Student: A tyrosine on one of the target's helices offers a binder both a ring to lean on and a hydroxyl to bond with. The protein is the AP complex sigma subunit from Parabasalia.

Target: MAGNVTFLQSEIQMIKFFLIVNRYGQTRLAQYYGERPSIEERQKLESEIIRQCVSRNEQMSFTFHHGDLKIVYKRYLAIYCIATVEEGANEIAVVSFFDFFFQTLREYFGDITEFHILYNLPQCYTALNEIIVDGQVVETSKQKVVTMLNSIYV

Starting minibinder, 68 residues: SYLTENELAIFQKSFRKLEQLGKRGSGIKSEKEAKAYMRKNHPQLFDIFDSEQIDELVRYVYKKFMAR

Predicted structure:
């Protein structure tokens, strides 16, 4: 019998939202997946999560809990990538997504700062939407994303 | 917090003009000169961003658009 090889699918749980913020806690990019909270709920939730991320030092874990949400974050020089995921999500896979997204944008722009993001918001969201669909990472080829961006913009 | 729609529009408009200046040859030879030019010609950026953010923006603008 050809065995059904049980593929160890990534246990990446749905990303509920993804933020890029600067070291002052100012949001530069934000994407929610699935049900979008009200503006009031988003402001409160984001503020609390961001405050914790930017106040934590380099010795602390890259994850923490906020209520029922698991928060995964990573600092890249002057900006932070922040995601909320379901309990039980694979934190390493989320950080791999951050690395992948950051490296993709850096290859496309030559470097990456909060100003690259603010000036090129359409390109940043287009790349993000190619990588994540319904809170799940679906594209893992940096070159495919960069090629797609080059074909759409300049 | 987020930039307001107006602040974002101001930033993007100014940034586009700085990019175009660089393409035409700015004559600017240093980050200090770039900052002085930006303060004179794009003063609203200095209201949107604090002094550390401004220095980062000036460095980016100079290196990307002006230092050729």
């Amino acid at each position: 019998m050809a065995g059904n090889v049980t593929f160890l699918q990534s246990e990446i749980q749905m990303i509920k939202f993804f933020l890029i913020v600067n070291r002052y806690g100012q949001t530069r990019l934000a994407q929610y997946y699935g049900e979008r909270p009200s503006i009031e709920e988003r402001q409160k939730l984001e503020s609390e999560i961001i405050r914790q991320c930017v106040s934590r030092n380099e010795q602390m874990s890259f994850t923490f809990h906020h209520g029922d949400l698991k928060i995964v974050y990573k600092r890249y020089l002057a900006i932070y990538c922040i995601a909320t995921v379901e309990e039980g999500a694979n934190e390493i896979a989320v950080v791999s997504f951050f690395d992948f997204f950051f490296q993709t944008l850096r290859e496309y722009f030559g470097d990456i700062t909060e100003f690259h993001i603010l000036y090129n918001l359409p390109q940043c969201y287009t790349a993000l939407n190619e990588i994540i669909v319904d809170g799940q990472v679906v594209e893992t080829s940096k070159q495919k994303v960069v090629t797609m961006l080059n074909s759409i913009y300049v | 917090s987020y930039l307001t729609e107006n602040e974002l529009a101001i930033f993007q408009k100014s940034f586009r003009k700085l990019e175009q200046l660089g393409k035409r040859g700015s004559g600017i030879k240093s980050e200090k000169e770039a900052k002085a030019y930006m303060r004179k010609n794009h003063p609203q950026l200095f209201d949107i961003f604090d002094s550390e953010q401004i220095d980062e923006l000036v460095r980016y603008v100079y290196k990307k658009f002006m230092a050729r």

How does the binder meet it?

Tutor: That tyrosine is the target's Tyr119. The binder's first and fourth helices and a loop cover it and its neighbours Phe115 and Leu118, while the binder's N-terminus runs along a target loop. Every structure and outcome here is predicted, and none has been checked by experiment.

Student: The binder's Leu8, in the first helix, rests on the target's Leu121. I need something at least as good as the starting design. Does L8R clear that bar?

Tutor: Yes, it roughly matches it in predicted binding. Arginine only grazes the target's Leu118 and Leu121, and a new contact from the binder's Phe65 to Tyr119 may offset that. The starting design remains the parent, our best so far.

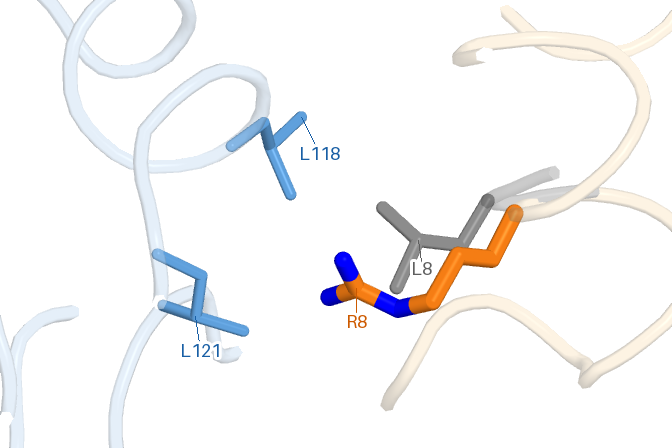
L8R beside the target's Leu118 and Leu121, with the old side chain gray, the new one orange and target residues blue. Dashes in these pictures mark polar contacts in a single prediction; the description keeps to bonds found in a majority of the models.

Student: Would L8F, replacing that same leucine, outcompete the parent?

Tutor: Plausibly it would, as predicted binding improves. The ring reaches the target's Leu118 as well as Leu121, probably covering more hydrophobic surface, while hydrogen bonds elsewhere rearrange. This variant becomes the parent.

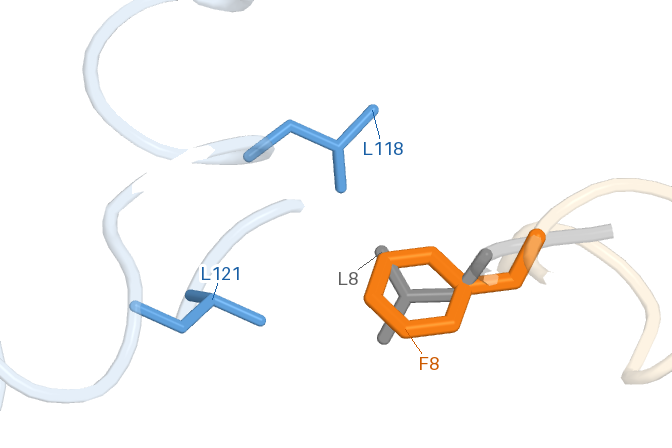
L8F with the target's Leu118 and Leu121.

Student: The binder's Ser1 makes backbone hydrogen bonds to the target's Gly25 and Thr27. Does S1T gain or lose affinity?

Tutor: It loses a great deal of predicted affinity. Both bonds survive, and the binder's Gln53 slips off the target's Phe115. The contacts don't explain so large a drop.

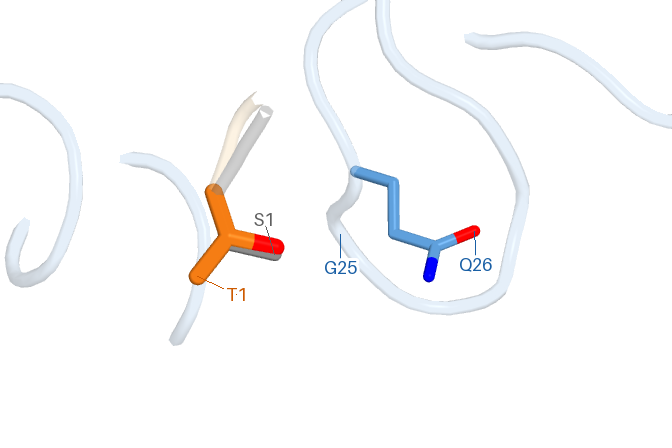
S1T near the target's Gly25 and Gln26.

Student: Phe49, in a binder loop, sits against the target's Phe115. What is the expected affinity change for F49Y?

Tutor: A large decrease, and the binder can no longer be placed reliably. The added hydroxyl may be too bulky or too polar for this spot.

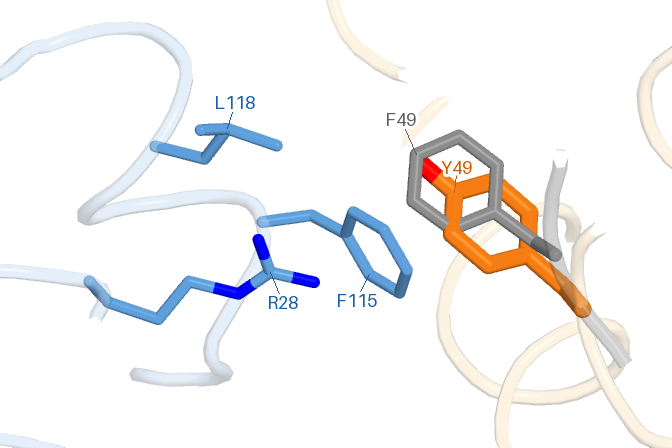
F49Y with the target's Arg28, Phe115 and Leu118.

Student: Tyr60, in the binder's fourth helix, lies against the target's His116 and Tyr119 and hydrogen-bonds to Asn120. Would I regret ordering Y60L?

Tutor: Probably, since predicted binding gets worse. Leucine touches the target's Thr113 and His116 but loses Tyr119 and Asn120, and the binder's Phe65 also leaves Tyr119. It seems too short to span what the ring covers.

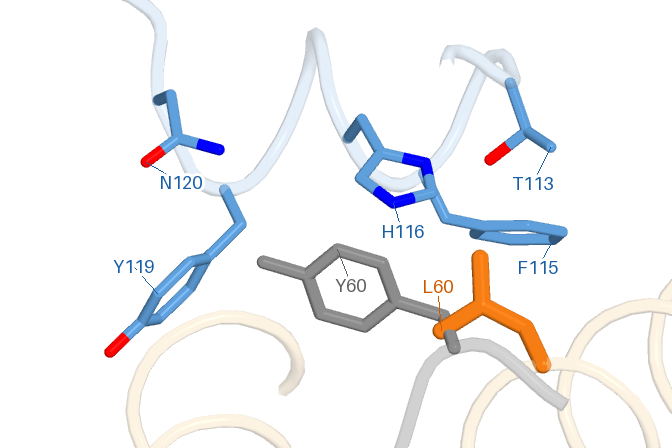
Y60L among the target's Thr113, Phe115, His116, Tyr119 and Asn120.

Student: Back at Ser1, with its backbone bonds to the target loop, is S1L an upgrade or a downgrade?

Tutor: A steep predicted downgrade, with no dependable binding arrangement. A larger side chain may keep the two backbones from settling together.

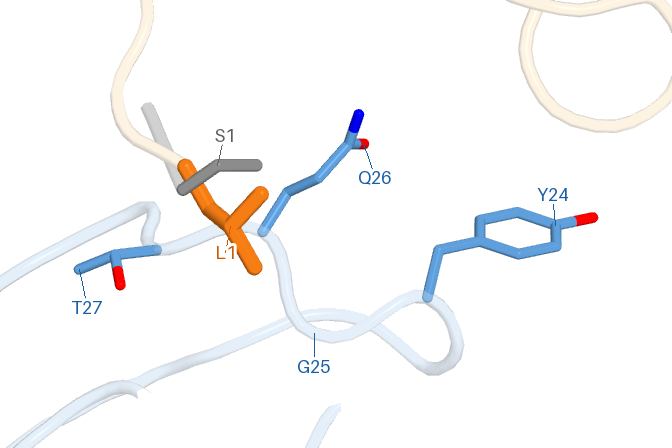
S1L beside the target's Tyr24, Gly25, Gln26 and Thr27.

Student: Leu3, in the binder's N-terminal loop, contacts the target's Leu118. Does L3R at least equal the parent?

Tutor: No, it is predicted to fall far short, and its placement is uncertain. Trading a hydrophobic contact for a positive charge near the target's Arg28 is a plausible cause.

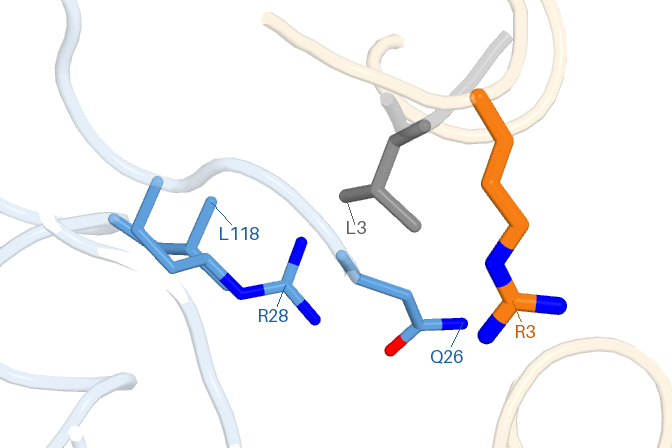
L3R with the target's Gln26, Arg28 and Leu118.

Student: S1Y puts a ring where serine pairs with the target's backbone. Would it beat the parent to the target?

Tutor: No, the prediction has it losing badly, without a trustworthy bound structure. Threonine, leucine and tyrosine are all larger than serine, so space may be tight there.

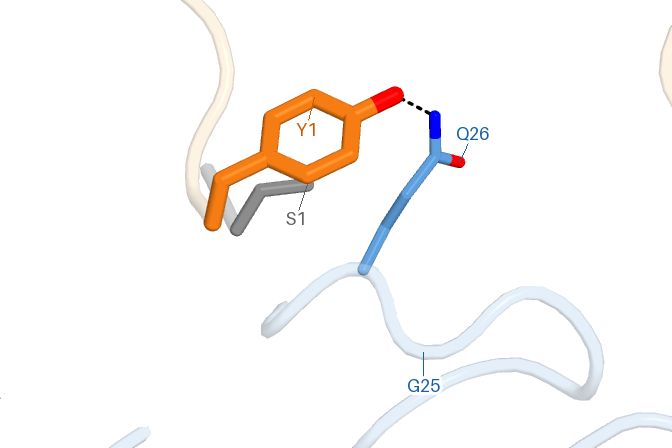
S1Y near the target's Gly25 and Gln26.

Student: F49L removes the binder ring that meets the target's Phe115. Is affinity gained or lost?

Tutor: Much is lost in the prediction. Leucine still touches Phe115, but the binder's Phe8 comes away from the target's Leu118. Being hydrophobic is apparently insufficient, and the ring's shape may support the surrounding contacts.

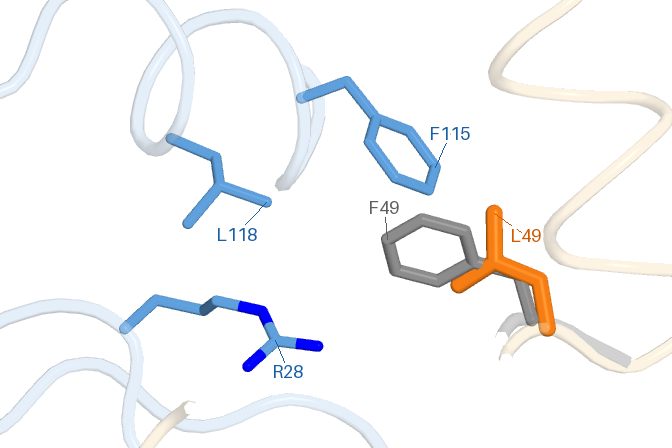
F49L with the target's Arg28, Phe115 and Leu118.

Student: Gln53, in the binder's fourth helix, touches the target's Tyr24 and Phe115 and hydrogen-bonds to Gln26 and Glu114. What change should I expect from Q53L?

Tutor: A sharp fall in predicted affinity, with the binder's position left in doubt. Leucine's side chain cannot form hydrogen bonds, so it probably leaves those polar partners unsatisfied.

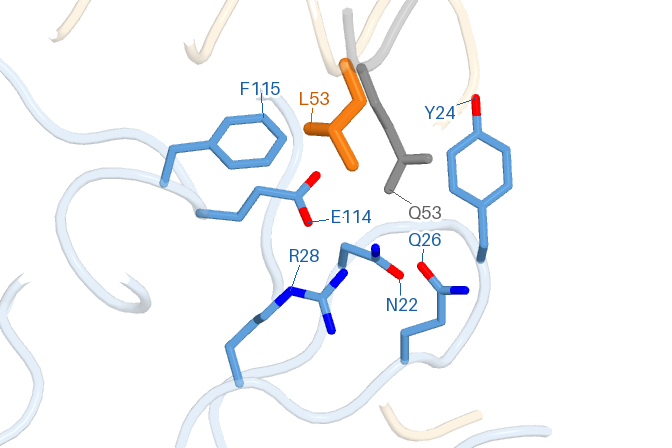
Q53L laid onto the parent's pose, among the target's Asn22, Tyr24, Gln26, Arg28, Glu114 and Phe115.

Student: Y60F keeps the binder ring against the target's His116 and Tyr119 but drops the hydroxyl that bonds to Asn120. Would I regret that order?

Tutor: No, predicted binding improves. The ring holds both contacts and adds the target's Phe115, although the binder's Phe8 leaves Leu118 and its Gln53 leaves Phe115. Set beside the leucine result, this suggests the ring matters more than the hydrogen bond. The new parent is L8F+Y60F.

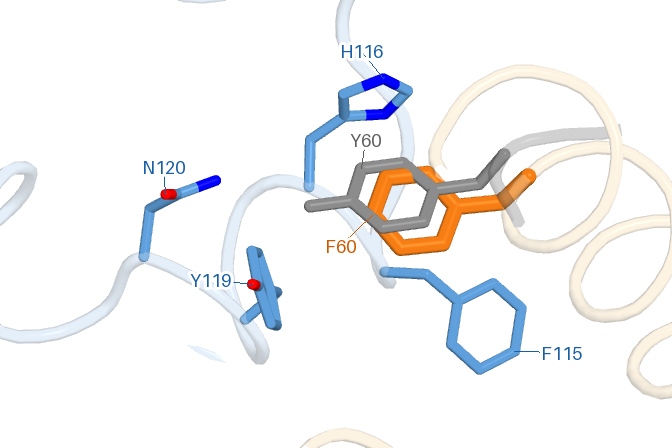
Y60F with the target's Phe115, His116, Tyr119 and Asn120.

Student: Phe65, late in the binder's fourth helix, leans on the target's Tyr119. Is F65Y a step up or down?

Tutor: A long step down in computed binding. A hydrogen bond to Tyr119 replaces the packing, and the binder's Tyr2 no longer rests on the target's Glu46. The new bond seems a poor exchange for nonpolar contact.

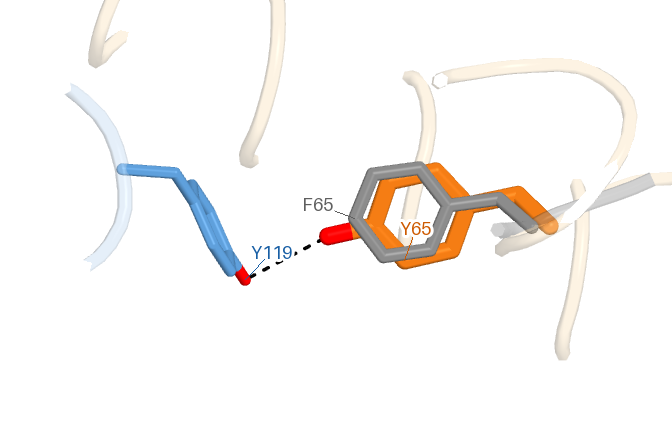
F65Y beside the target's Tyr119.

Student: Phe15, in the binder's first helix, also rests on the target's Tyr119. Is F15W at least as good as the parent?

Tutor: No, it falls well short in the prediction, and no convincing complex emerges. The larger double ring may crowd the interface.

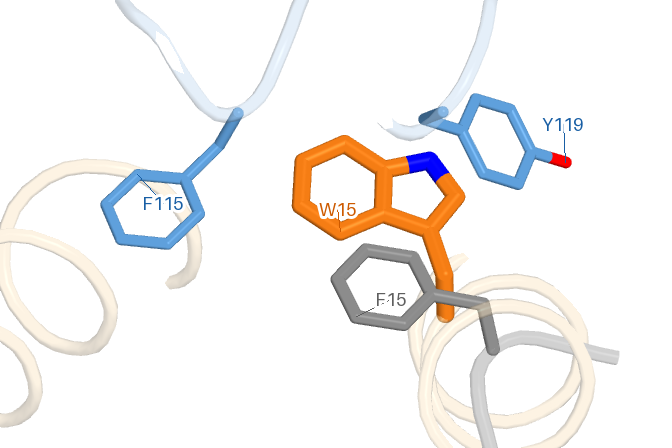
F15W with the target's Phe115 and Tyr119.

Student: F49H offers the target's Phe115 a different ring in place of phenylalanine. Would it outcompete the parent?

Tutor: No, it would be expected to lose heavily. Histidine still touches Phe115, so the contacts alone don't explain it. Taken with tyrosine and leucine, it suggests this position needs a side chain both aromatic and nonpolar.

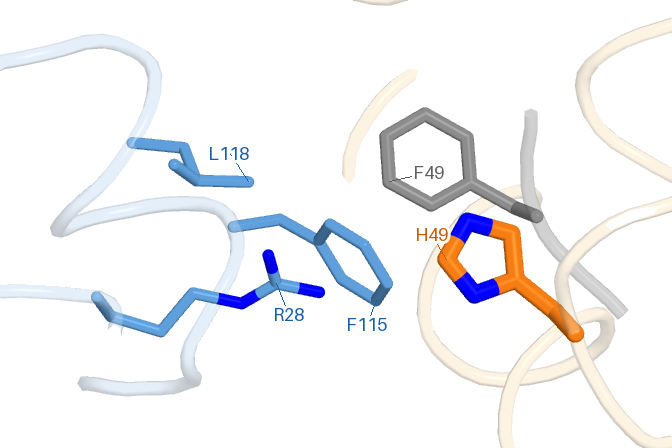
F49H with the target's Arg28, Phe115 and Leu118.

Student: In this parent, the binder's Phe8 contacts the target's Leu121. Does F8V gain or lose affinity?

Tutor: It loses a lot, by prediction. Valine keeps Leu121, but the binder's Phe60 and Phe65 both leave the target's Tyr119, and new polar contacts elsewhere don't compensate. Leucine, arginine and phenylalanine all reach farther, so a short side chain may let the binder shift.

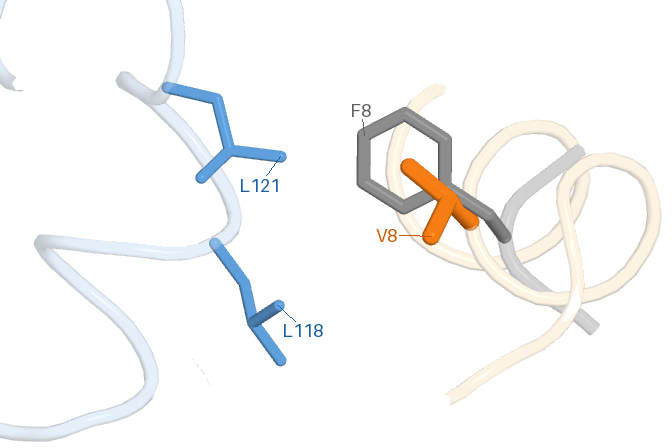
F8V with the target's Leu118 and Leu121.

Student: F65P replaces the binder's helical phenylalanine beside the target's Tyr119. What should that do to affinity?

Tutor: A large decrease is predicted. Proline makes no lasting contact with the target, and the binder's Gln53 loses its bond to Glu114. Besides removing the ring, proline probably disturbs the helix.

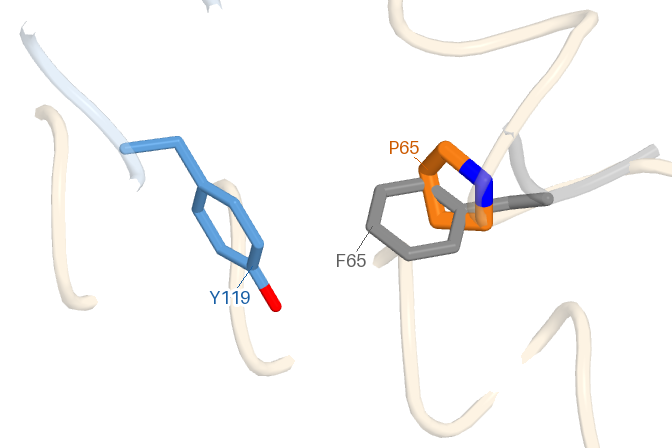
F65P near the target's Tyr119.

Student: F15V shrinks the binder side chain lying on the target's Tyr119. Would I be sorry I ordered it?

Tutor: No, binding is predicted to improve. Valine still touches Tyr119, and the binder's Phe8 regains the target's Leu118. Given the tryptophan result, less bulk here probably lets the helix sit more closely. The parent is now L8F+Y60F+F15V.

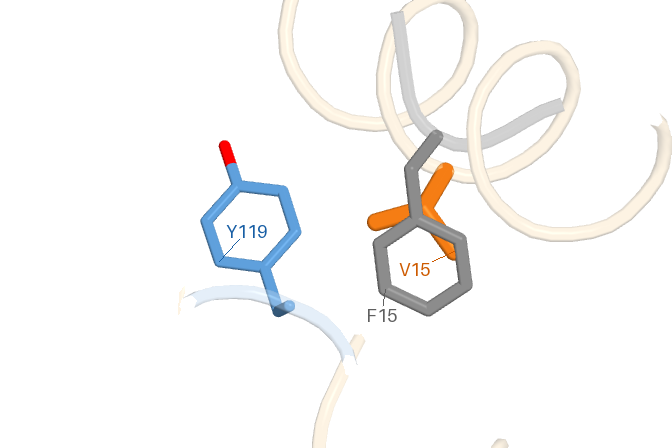
F15V beside the target's Tyr119.

Student: Ile54, in the binder's fourth helix, has no consistent contact with the target. Is I54M an upgrade or a downgrade?

Tutor: Neither, it is a sideways move in predicted binding. Methionine also stays clear of the target, which may be why it matters little. Elsewhere, the binder's Lys64 gains a hydrogen bond to the backbone of the target's Phe109, while its Gln53 loses the bond to Glu114 and its Glu56 leaves Thr113. The parent stays.

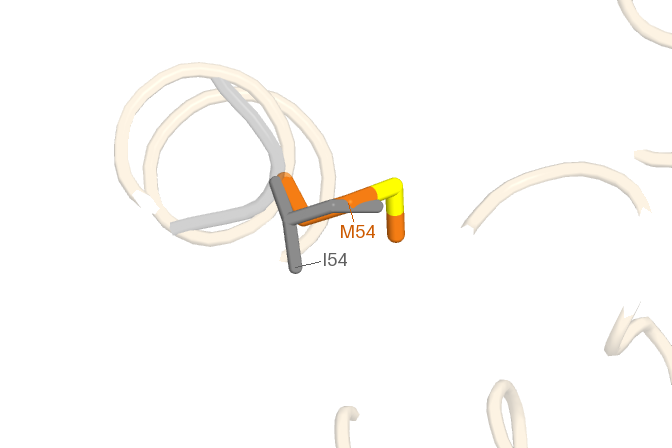
I54M, with no target residue close enough to be drawn.

Student: Which design comes out best overall?

Tutor: L8F+Y60F+F15V, which is predicted to bind far better than the start and has a confidently modelled interface.

Final sequence: SYLTENEFAIFQKSVRKLEQLGKRGSGIKSEKEAKAYMRKNHPQLFDIFDSEQIDELVRFVYKKFMAR

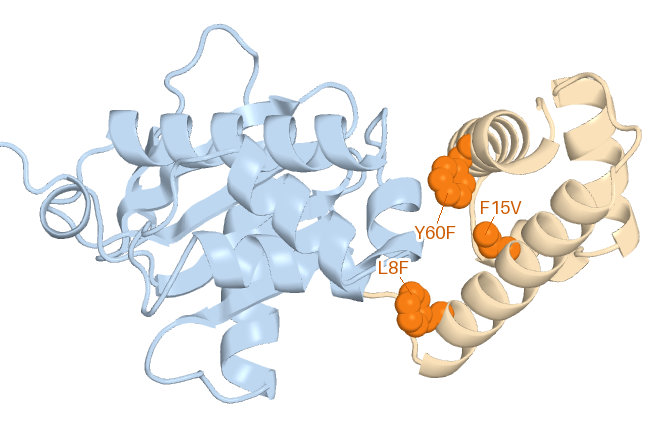
The whole final complex, with the target pale blue, the binder pale orange and side chains that differ from the start as orange spheres.

Student: So what does this target want from a binder?

Tutor: The predictions favor closely fitted nonpolar side chains over the target's Phe115, Leu118, Tyr119 and Leu121. On the binder, that means phenylalanine at 8, 49, 60 and 65, leucine at 3 and a compact valine at 15. Phe11 and Leu57 also cover this patch, though no swap tests them.

At the polar edge, they favor a small serine at binder position 1, whose backbone pairs with the target's Thr27, and glutamine at 53 to bond with the target's Gln26 and Glu114. Position 54 tolerates methionine.

They disfavor extra bulk at binder positions 1 and 15, a positive charge at 3, a short side chain at 8, and leucine at 49, 53 or 60. Avoid histidine at 49 and proline at 65 too. At 49, 60 and 65 alike, phenylalanine is predicted to bind better than tyrosine, even where the hydroxyl finds a hydrogen bond.